A binder for this site on the transcriptional regulator MraZ, from Actinomycetota, faces two kinds of chemistry at once. A nonpolar, mostly helical surface lies beside a cluster of acidic side chains, so the binder must cover hydrocarbon while accommodating charges that prefer water. The structures and binding outcomes described here are all predictions, with no experimental measurement behind them.

Target sequence: MQRFVGRYERQVDDKGRLALPSAFRARFEPRCFLARGQDGCIDVMTEEGFDEMVAELLDKVKRGEMSKSQQRALSGDTAEVALDAQGRFLITQELREFSGIEPKAAVIVAGSFDRVEIWNPVQYSQQIEHGSALIKGTSS

Starting binder: NNELAEIYRLLSPEDKEELSQVARDIWKLLRRIFADNGDGSMSEEQQKELKELERRMERILKKAQ

Structure prediction before any mutation:
């Protein structure tokens, strides 16, 4: 149901805003939730994805089973951001610093099935080159 | 979770909106609880708030069952 696929090159504007590709916008209007992603990307969650995460956290809190990583998610850089009429949202400064994204920088916006990821292009290329090398090494 | 995703698909647009509002309120309350007490200890008022929000969430989710 929440399937995101595809890779798009976009540019962050001078205020740190990014327009989502039109293919993704309807799933995120009117707001999305940003968090630190694996390997230095930014994860973009739908409201459904965020609601699921909150329900899981509530259950863990009731059982006294919150991990330190889950506590960090509550206190970390997770941000609720609104999309404007052009499908733009602010990537918070904390998340831009985490992911190495400067104002006016090019970024890769990539579908990752249940979420969308925003990448610094150099870091993204390194991940793709590493994965491609492993596949070539095994596909004799 | 697969169960929650199935329930979510069955909710009306209005119920999804209400669930989303409840989830945001739970998130804000959990952040305050852990900001006030790093171990997750809750005051009586925070316990009441969380229980009310949990009951609202459960009520919405039961509509799809």
């Amino acid at each position: 149901m929440q399937r995101f696929v595809g890779r798009y090159e976009r540019q962050v504007d001078d205020k740190g805003r990014l327009a989502l590709p039109s293919a993704f916008r309807a799933r995120f209007e009117p707001r999305c939730f940003l968090a630190r992603g694996q390997d230095g990307c930014i994860d973009v969650m739908t409201e459904e994805g965020f609601d699921e995460m909150v329900a899981e956290l509530l259950d863990k809190v009731k059982r006294g089973e919150m991990s330190k990583s889950q506590q960090r998610a509550l206190s970390g850089d997770t941000a609720e951001v609104a999309l404007d009429a052009q499908g733009r949202f602010l990537i918070t400064q904390e998340l831009r610093e985490f992911s190495g994204i400067e104002p006016k920088a090019a970024v890769i916006v990539a579908g990752s099935f249940d979420r969308v990821e925003i990448w610094n292009p150099v870091q993204y290329s390194q991940q793709i080159e590493h994965g491609s090398a492993l596949i070539k090494g095994t596909s004799s | 979770n697969n169960e929650l995703a199935e329930i979510y698909r069955l909710l009306s647009p209005e119920d999804k909106e209400e669930l989303s509002q409840v989830a945001r309120d739970i998130w804000k309350l959990l952040r305050r609880i852990f900001a006030d007490n790093g171990d997750g200890s809750m005051s009586e008022e925070q316990q009441k708030e969380l229980k009310e929000l949990e009951r609202r969430m459960e009520r919405i989710l039961k509509k799809a069952q």

The binder is a 65-residue minibinder with three helices. Its second helix lies across the target's nonpolar surface, which includes Phe50, Val54, Leu57 and Leu74. Its first helix faces the target's acidic Glu48, Asp51 and Glu52, and its third meets Leu58 and Lys62. Each variant is made from the parent sequence, the best design up to that point, and compared with it.

## Variant 1: S20V+L30Y

When S20V+L30Y is modeled, the complex is greatly destabilized, and the parent sequence stands. In the parent, the binder's Ser20 hydrogen-bonds to the target's Glu47, while Leu30 rests against the target's Leu57, Val61 and Leu74. The variant has no reliable bound position. Valine cannot make the serine's hydrogen bond, and tyrosine may crowd the nonpolar patch, but the two effects cannot be separated.

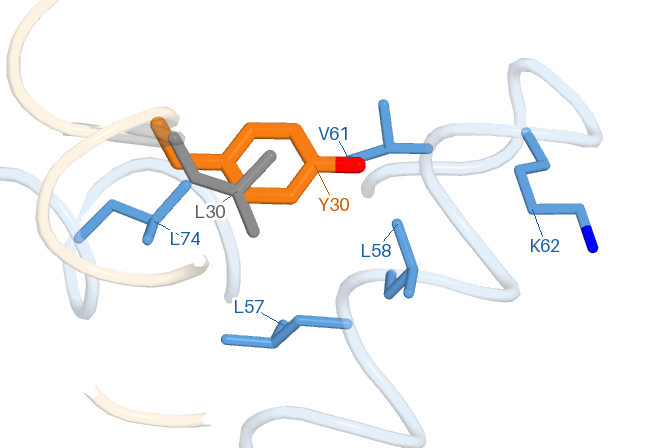
L30Y overlaid on the parent's pose, with the old side chain in gray, the new one in orange and target residues, including Leu57, Val61 and Leu74, in blue. These views use one predicted model apiece and draw its polar contacts as dashes; the text follows the consensus of the predictions, so the two can differ.

## Variant 2: R31Q+F34Y

After R31Q+F34Y, the binder shows a predicted gain in affinity, and both replacements are carried forward. In the second helix, Gln31 keeps the arginine's hydrogen bond to the backbone of the target's Leu74, along with its contact with that residue, so neither requires a positive charge. Tyr34 touches the target's Met66, Gln71 and Leu74 as phenylalanine does, but gives up Val61. These contacts do not explain the gain, and neither replacement can take sole credit.

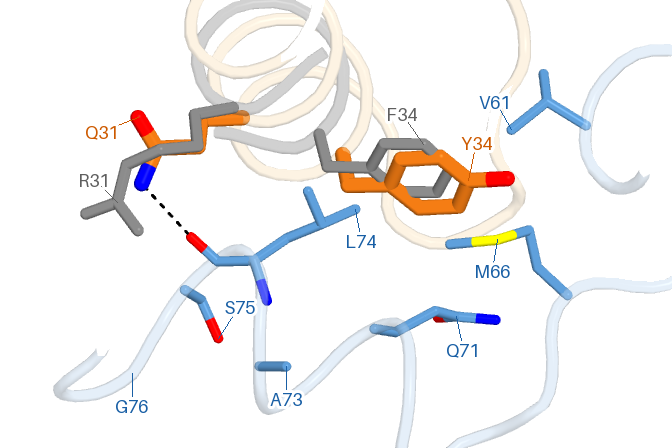
R31Q+F34Y beside the target's Val61, Met66, Gln71 and Leu74.

## Variant 3: E54D

In the E54D mutant, computed target binding is enhanced, and this becomes the parent sequence. Either acid at this third-helix position touches the target's Leu58 and Lys62 and forms a salt bridge with the lysine. Aspartate is one methylene shorter and may lose less freedom in forming the pair, although the unchanged contacts cannot confirm this.

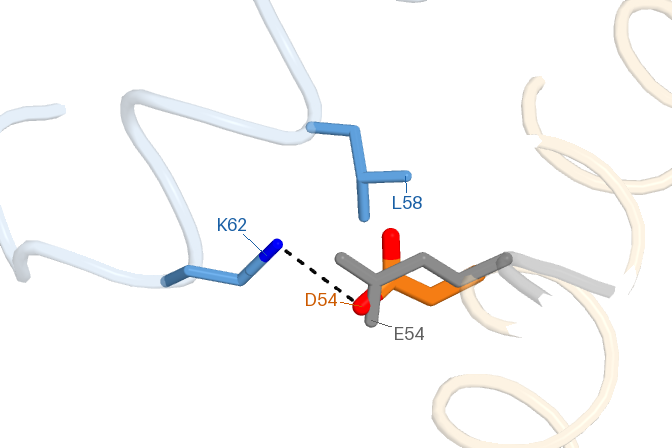
E54D with the target's Leu58 and Lys62.

## Variant 4: L19F+L50V

By the model's reckoning, the L19F+L50V variant is a weaker binder than the parent sequence, and it is set aside. Phe19 lies against the target's Asp51, which leucine only grazes. Val50 keeps the leucine's contact with the target's Leu58 and adds Lys62. Elsewhere, the binder's Met42 reaches the target's Val61, but its Asp54 leaves Leu58 and its Met57 leaves Ala55. The third helix may be seated less well, though either replacement could be responsible.

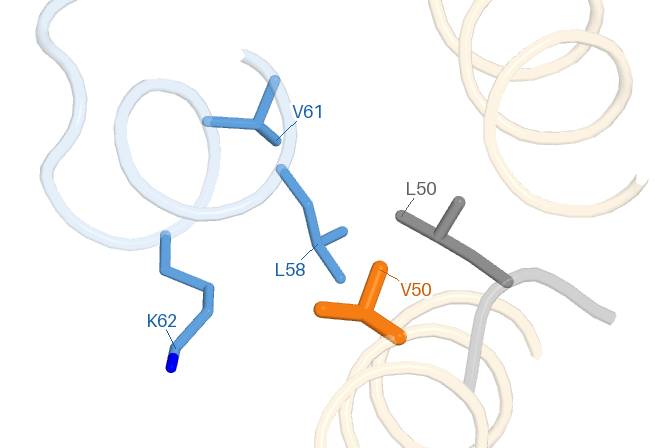
L50V near the target's Leu58, Val61 and Lys62.

## Variant 5: A5G

A5G leaves the binder about equally good in the prediction, and the parent keeps its alanine. Both residues only brush the target's Glu48 and Glu52 from the first helix, so the methyl group appears to contribute little to recognition.

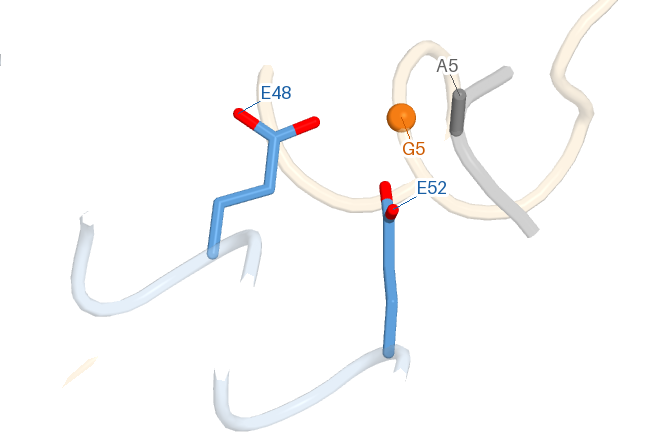
A5G opposite the target's Glu48 and Glu52.

## Variant 6: I26V+L30N

When I26V+L30N is modeled, the complex is severely destabilized, and the pair is dropped. The parent's Ile26 meets the target's Val54, and its Leu30 meets Val61 and Leu74. The variant cannot be placed with confidence. Valine offers less hydrocarbon, and asparagine brings an amide to a surface with little to replace its hydrogen bonds to water. Both variants that remove Leu30 fare badly, which suggests that leucine suits this patch, although each carries a second change.

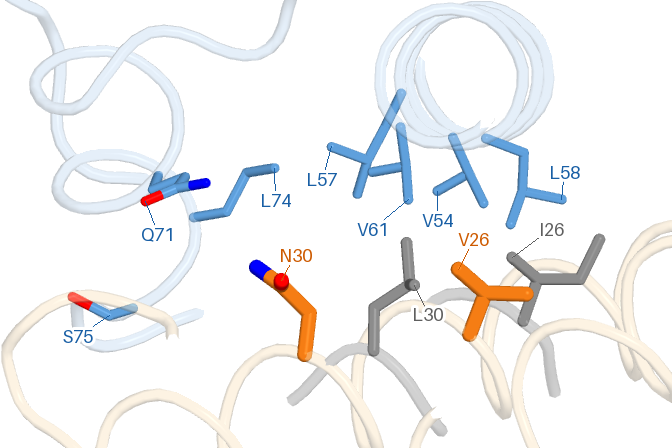
I26V+L30N with the target's Val54, Leu57, Val61 and Leu74.

## Variant 7: I26M+W27I

After I26M+W27I, the binder shows a large loss in predicted affinity, so the parent sequence remains. The binder's Trp27 spans the target's Phe50, Met53, Val54, Leu57, Ala73, Leu74 and Thr78, whereas isoleucine reaches only Phe50, Val54 and Thr78. Met26 keeps the target's Val54 and adds Leu58.

Farther along the helix, Leu30 loses the target's Val61 and Leu74, and Gln31 loses its hydrogen bond. New contacts from the binder's Asn1 and Leu4 to Glu56, and from Leu19 to Asp51, do not compensate. The broad indole ring probably helps seat the whole helix, though its removal is not tested alone.

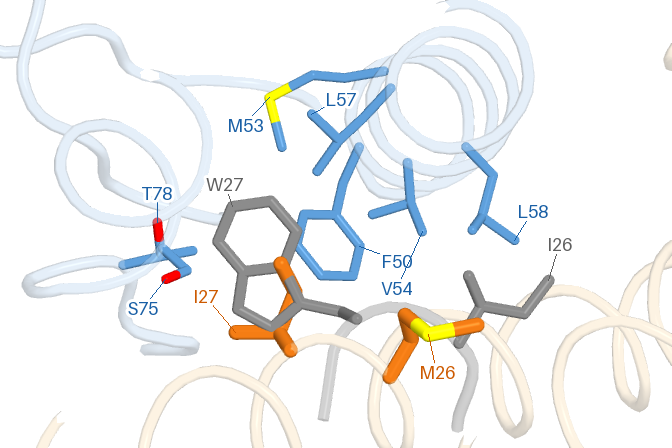
I26M+W27I against the target's Phe50, Met53, Val54, Leu57, Leu58 and Thr78.

## Variant 8: L19E

In the L19E mutant, predicted target binding is sharply diminished, and leucine stays. The binder's Leu19 makes only glancing contact with the target's Asp51, yet with glutamate here no dependable pose emerges. Repulsion between the carboxylates is the likely cause: even a position that contributes little contact can be costly when it brings like charges together.

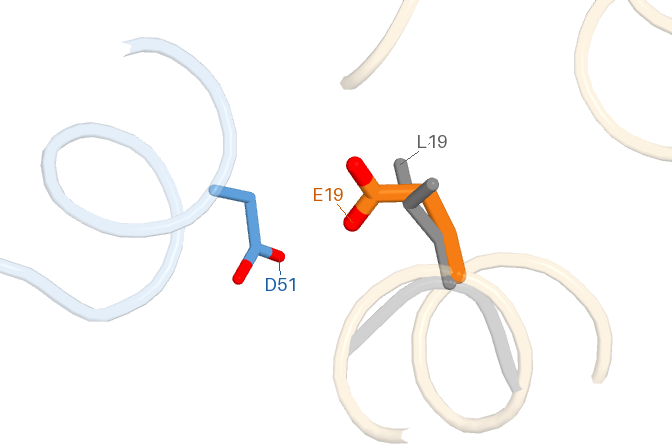
L19E overlaid on the parent's pose beside the target's Asp51.

## Variant 9: D54W

By the model's reckoning, the D54W variant is a far weaker binder than the parent sequence, and it is not kept. Tryptophan still touches the target's Leu58 and Lys62 and extends to Asp59, but it cannot form the aspartate's salt bridge with Lys62. Since both acids tried here make that bridge, charge pairing appears to matter more than added surface.

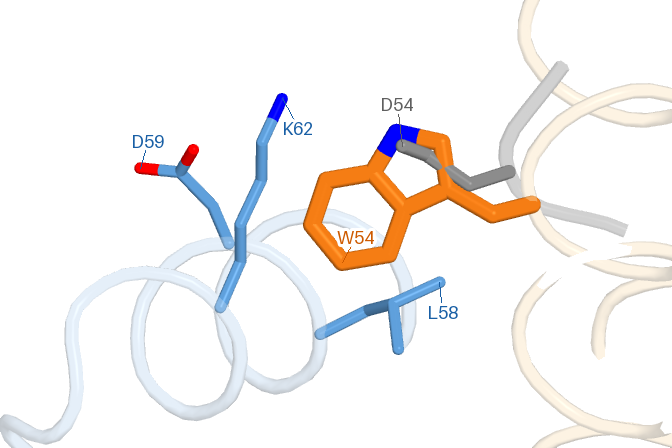
D54W with the target's Leu58, Asp59 and Lys62.

## Variant 10: L4F+K16R

L4F+K16R leaves the binder stronger in the prediction, and both replacements enter the parent sequence. In the first helix, Leu4 touches only the target's Glu52, while phenylalanine also covers Glu48 and Asp51. Arg16 just reaches the target's Asp51, where lysine has no consistent contact. In addition, the binder's Glu17 forms a salt bridge with the target's Arg31, and its Leu19 settles against Asp51. The ring may suit the hydrocarbon stems of the acidic side chains, and arginine their charge, but the gain belongs to the pair.

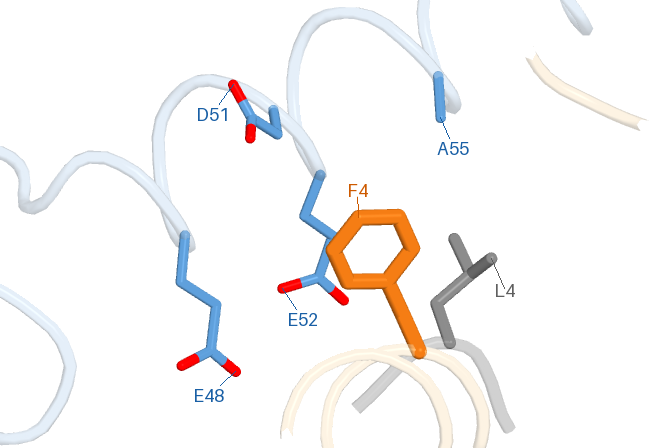
L4F facing the target's Glu48, Asp51, Glu52 and Ala55.

## Variant 11: A23K

When A23K is modeled, the complex is strongly destabilized, and alanine is retained. The binder's Ala23 sits against the target's Asp51 and Val54. Lysine keeps both contacts and hydrogen-bonds to the backbone of Asp51, but forms no salt bridge. The binder's Phe4 gains the target's Ala55 and its Tyr8 bonds to Asp51, while its Leu19, Asp54 and Met57 lose contact with Asp51, Lys62 and Ala55, respectively. Such widespread shifts suggest that a long side chain does not fit here.

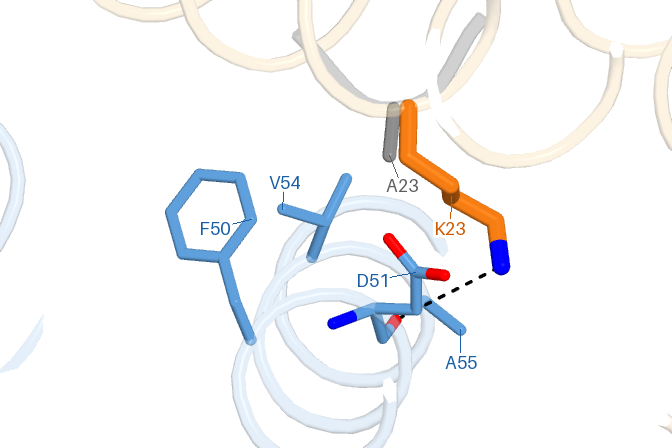
A23K among the target's Phe50, Asp51, Val54 and Ala55.

## Variant 12: L19K+R24Y

After L19K+R24Y, predicted affinity falls far below that of the parent sequence, which stands. Lys19 turns the leucine's contact with the target's Asp51 into a salt bridge. Tyr24, however, touches only the target's Phe50, giving up the arginine's contact with Phe33 and its salt bridge with Glu80. The binder's Leu30 and Tyr34 gain the target's Leu58 and Val61, while its Phe4 and Ala23 lose Asp51 and Val54.

Neither the new ion pair nor the removal of like charges near the target's Arg31 and Glu47 rescues the variant. Losing the bridge to Glu80 is a plausible cause, but Lys19 may share the blame.

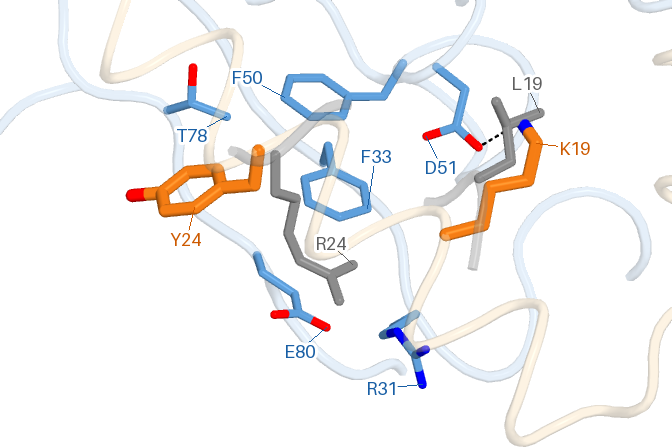
L19K+R24Y with the target's Arg31, Phe33, Phe50, Asp51 and Glu80.

## Variant 13: F4K

In the F4K mutant, modeled target binding is diminished, and phenylalanine stays. Lysine might seem a natural partner for the target's Glu48, Asp51 and Glu52, yet it touches only Glu52 and forms no salt bridge. The binder's Leu19 also loses Asp51. Broad coverage by a ring seems more useful here than a flexible, unpaired positive charge.

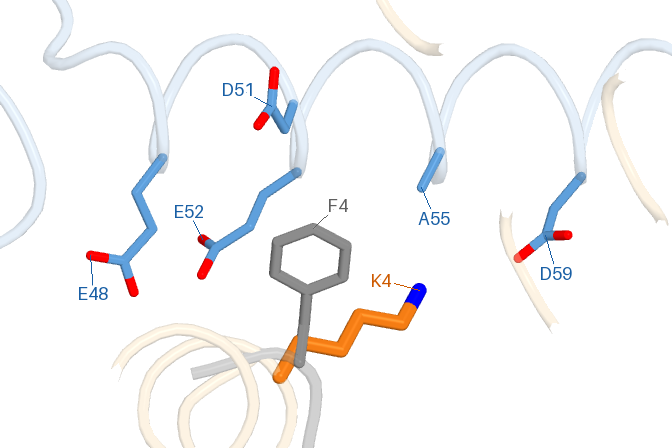
F4K opposite the target's Glu48, Asp51 and Glu52.

## Variant 14: A23S

By the model's reckoning, the A23S variant is about as good a binder as the parent sequence, and it is not adopted. Serine keeps the alanine's contacts with the target's Asp51 and Val54, adds Phe50 and hydrogen-bonds to Asp51, while the binder's Trp27 loses Val54. Taken with the lysine result, this suggests that small size matters more than polarity at position 23.

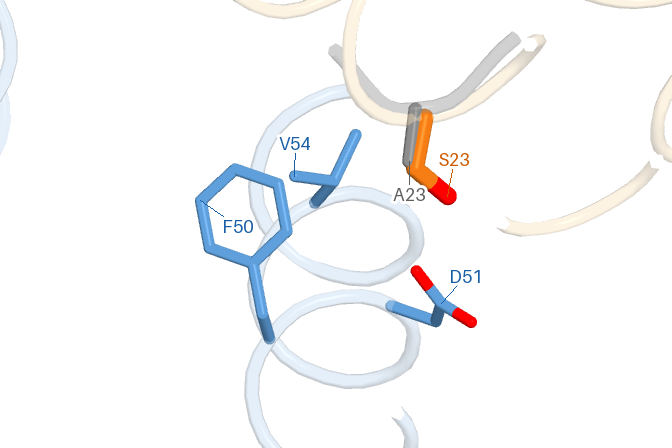
A23S with the target's Phe50, Asp51 and Val54.

## Variant 15: S20H

S20H leaves predicted binding essentially unchanged, and serine remains. In this parent, Ser20 only skims the target's Arg31, Glu47 and Asp51. Histidine contacts Glu47, Phe50, Asp51 and Glu80, hydrogen-bonding to Asp51 and Glu80. These bonds may merely repay the cost of stripping water from the polar groups.

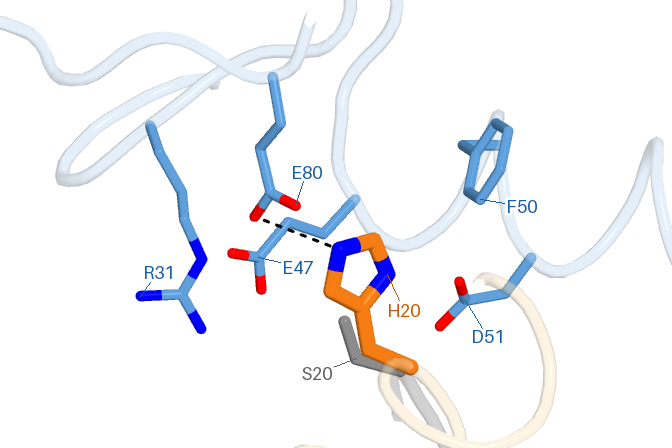
S20H among the target's Arg31, Glu47, Phe50, Asp51 and Glu80.

## Variant 16: F4W

When F4W is modeled, the stability of the complex is much the same, and the parent keeps phenylalanine. Tryptophan retains the target's Asp51 and Glu52 and exchanges Glu48 for Ala55. The binder's Asn1 gains a backbone hydrogen bond with Glu52, while its Leu19 loses Asp51. Either ring apparently covers this acidic stretch well enough.

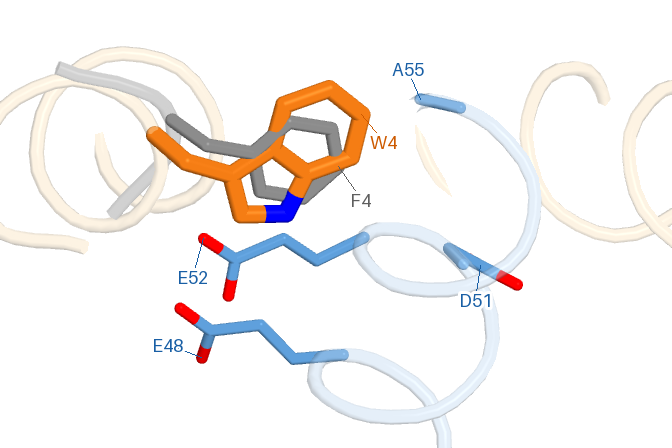
F4W with the target's Glu48, Asp51, Glu52 and Ala55.

## Variant 17: W27V+Y34A

After W27V+Y34A, the binder shows a loss in computed affinity, and the pair is not kept. Of the tryptophan's partners on the target, Val27 retains only Phe50. Ala34 touches the target's Arg72 instead of Met66, Gln71 and Leu74. The binder's Leu30 loses Val61, and its Gln31 moves from Leu74 to Ser75, giving up its hydrogen bond. Removing both rings probably leaves the nonpolar surface poorly covered, though their separate shares are unknown.

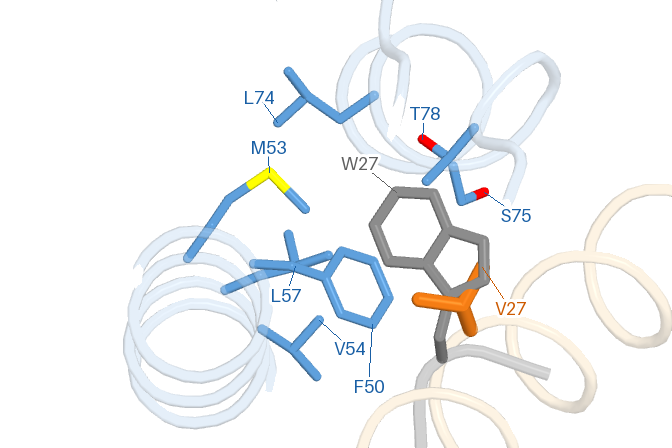
W27V with the target's Phe50, Met53, Val54, Leu57, Leu74 and Thr78.

## What the site asks of a binder

The best design is variant 10, which carries L4F+K16R+R31Q+F34Y+E54D. It is predicted to bind far better than the starting binder, with a confidently modeled interface.

Final sequence: NNEFAEIYRLLSPEDREELSQVARDIWKLLQRIYADNGDGSMSEEQQKELKELDRRMERILKKAQ

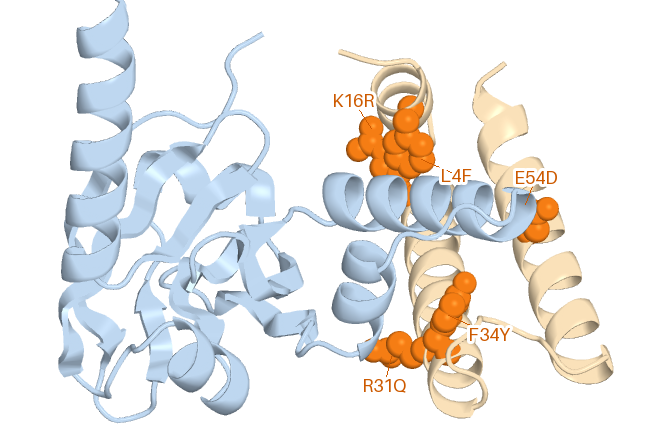
The final complex, with the target in pale blue, the binder in pale orange and the side chains that differ from the start as orange spheres.

The predictions favor a nonpolar core on the binder's second helix, with Trp27 spread over the target's surface from Phe50 to Leu74 and flanked by Ile26 and Leu30. Beside them, Gln31 bonds to the backbone of the target's Leu74, and Tyr34 covers Met66 and Gln71. Support for these choices comes from paired replacements. Single replacements favor a small residue at binder position 23, an aromatic ring at position 4, and an acid at position 54, preferably aspartate, to meet the target's Lys62. The binder's Arg24, paired with the target's Glu80, also appears worth keeping.

The predictions disfavor an acid at position 19 beside the target's Asp51, lysine at position 4 or 23, and bulk in place of the salt bridge at position 54. Variants that shrink Trp27 or replace Leu30 also fare worse. Positions 5 and 20 tolerate some change, and the extra hydrogen bonds made by His20 and Ser23 bring no predicted gain.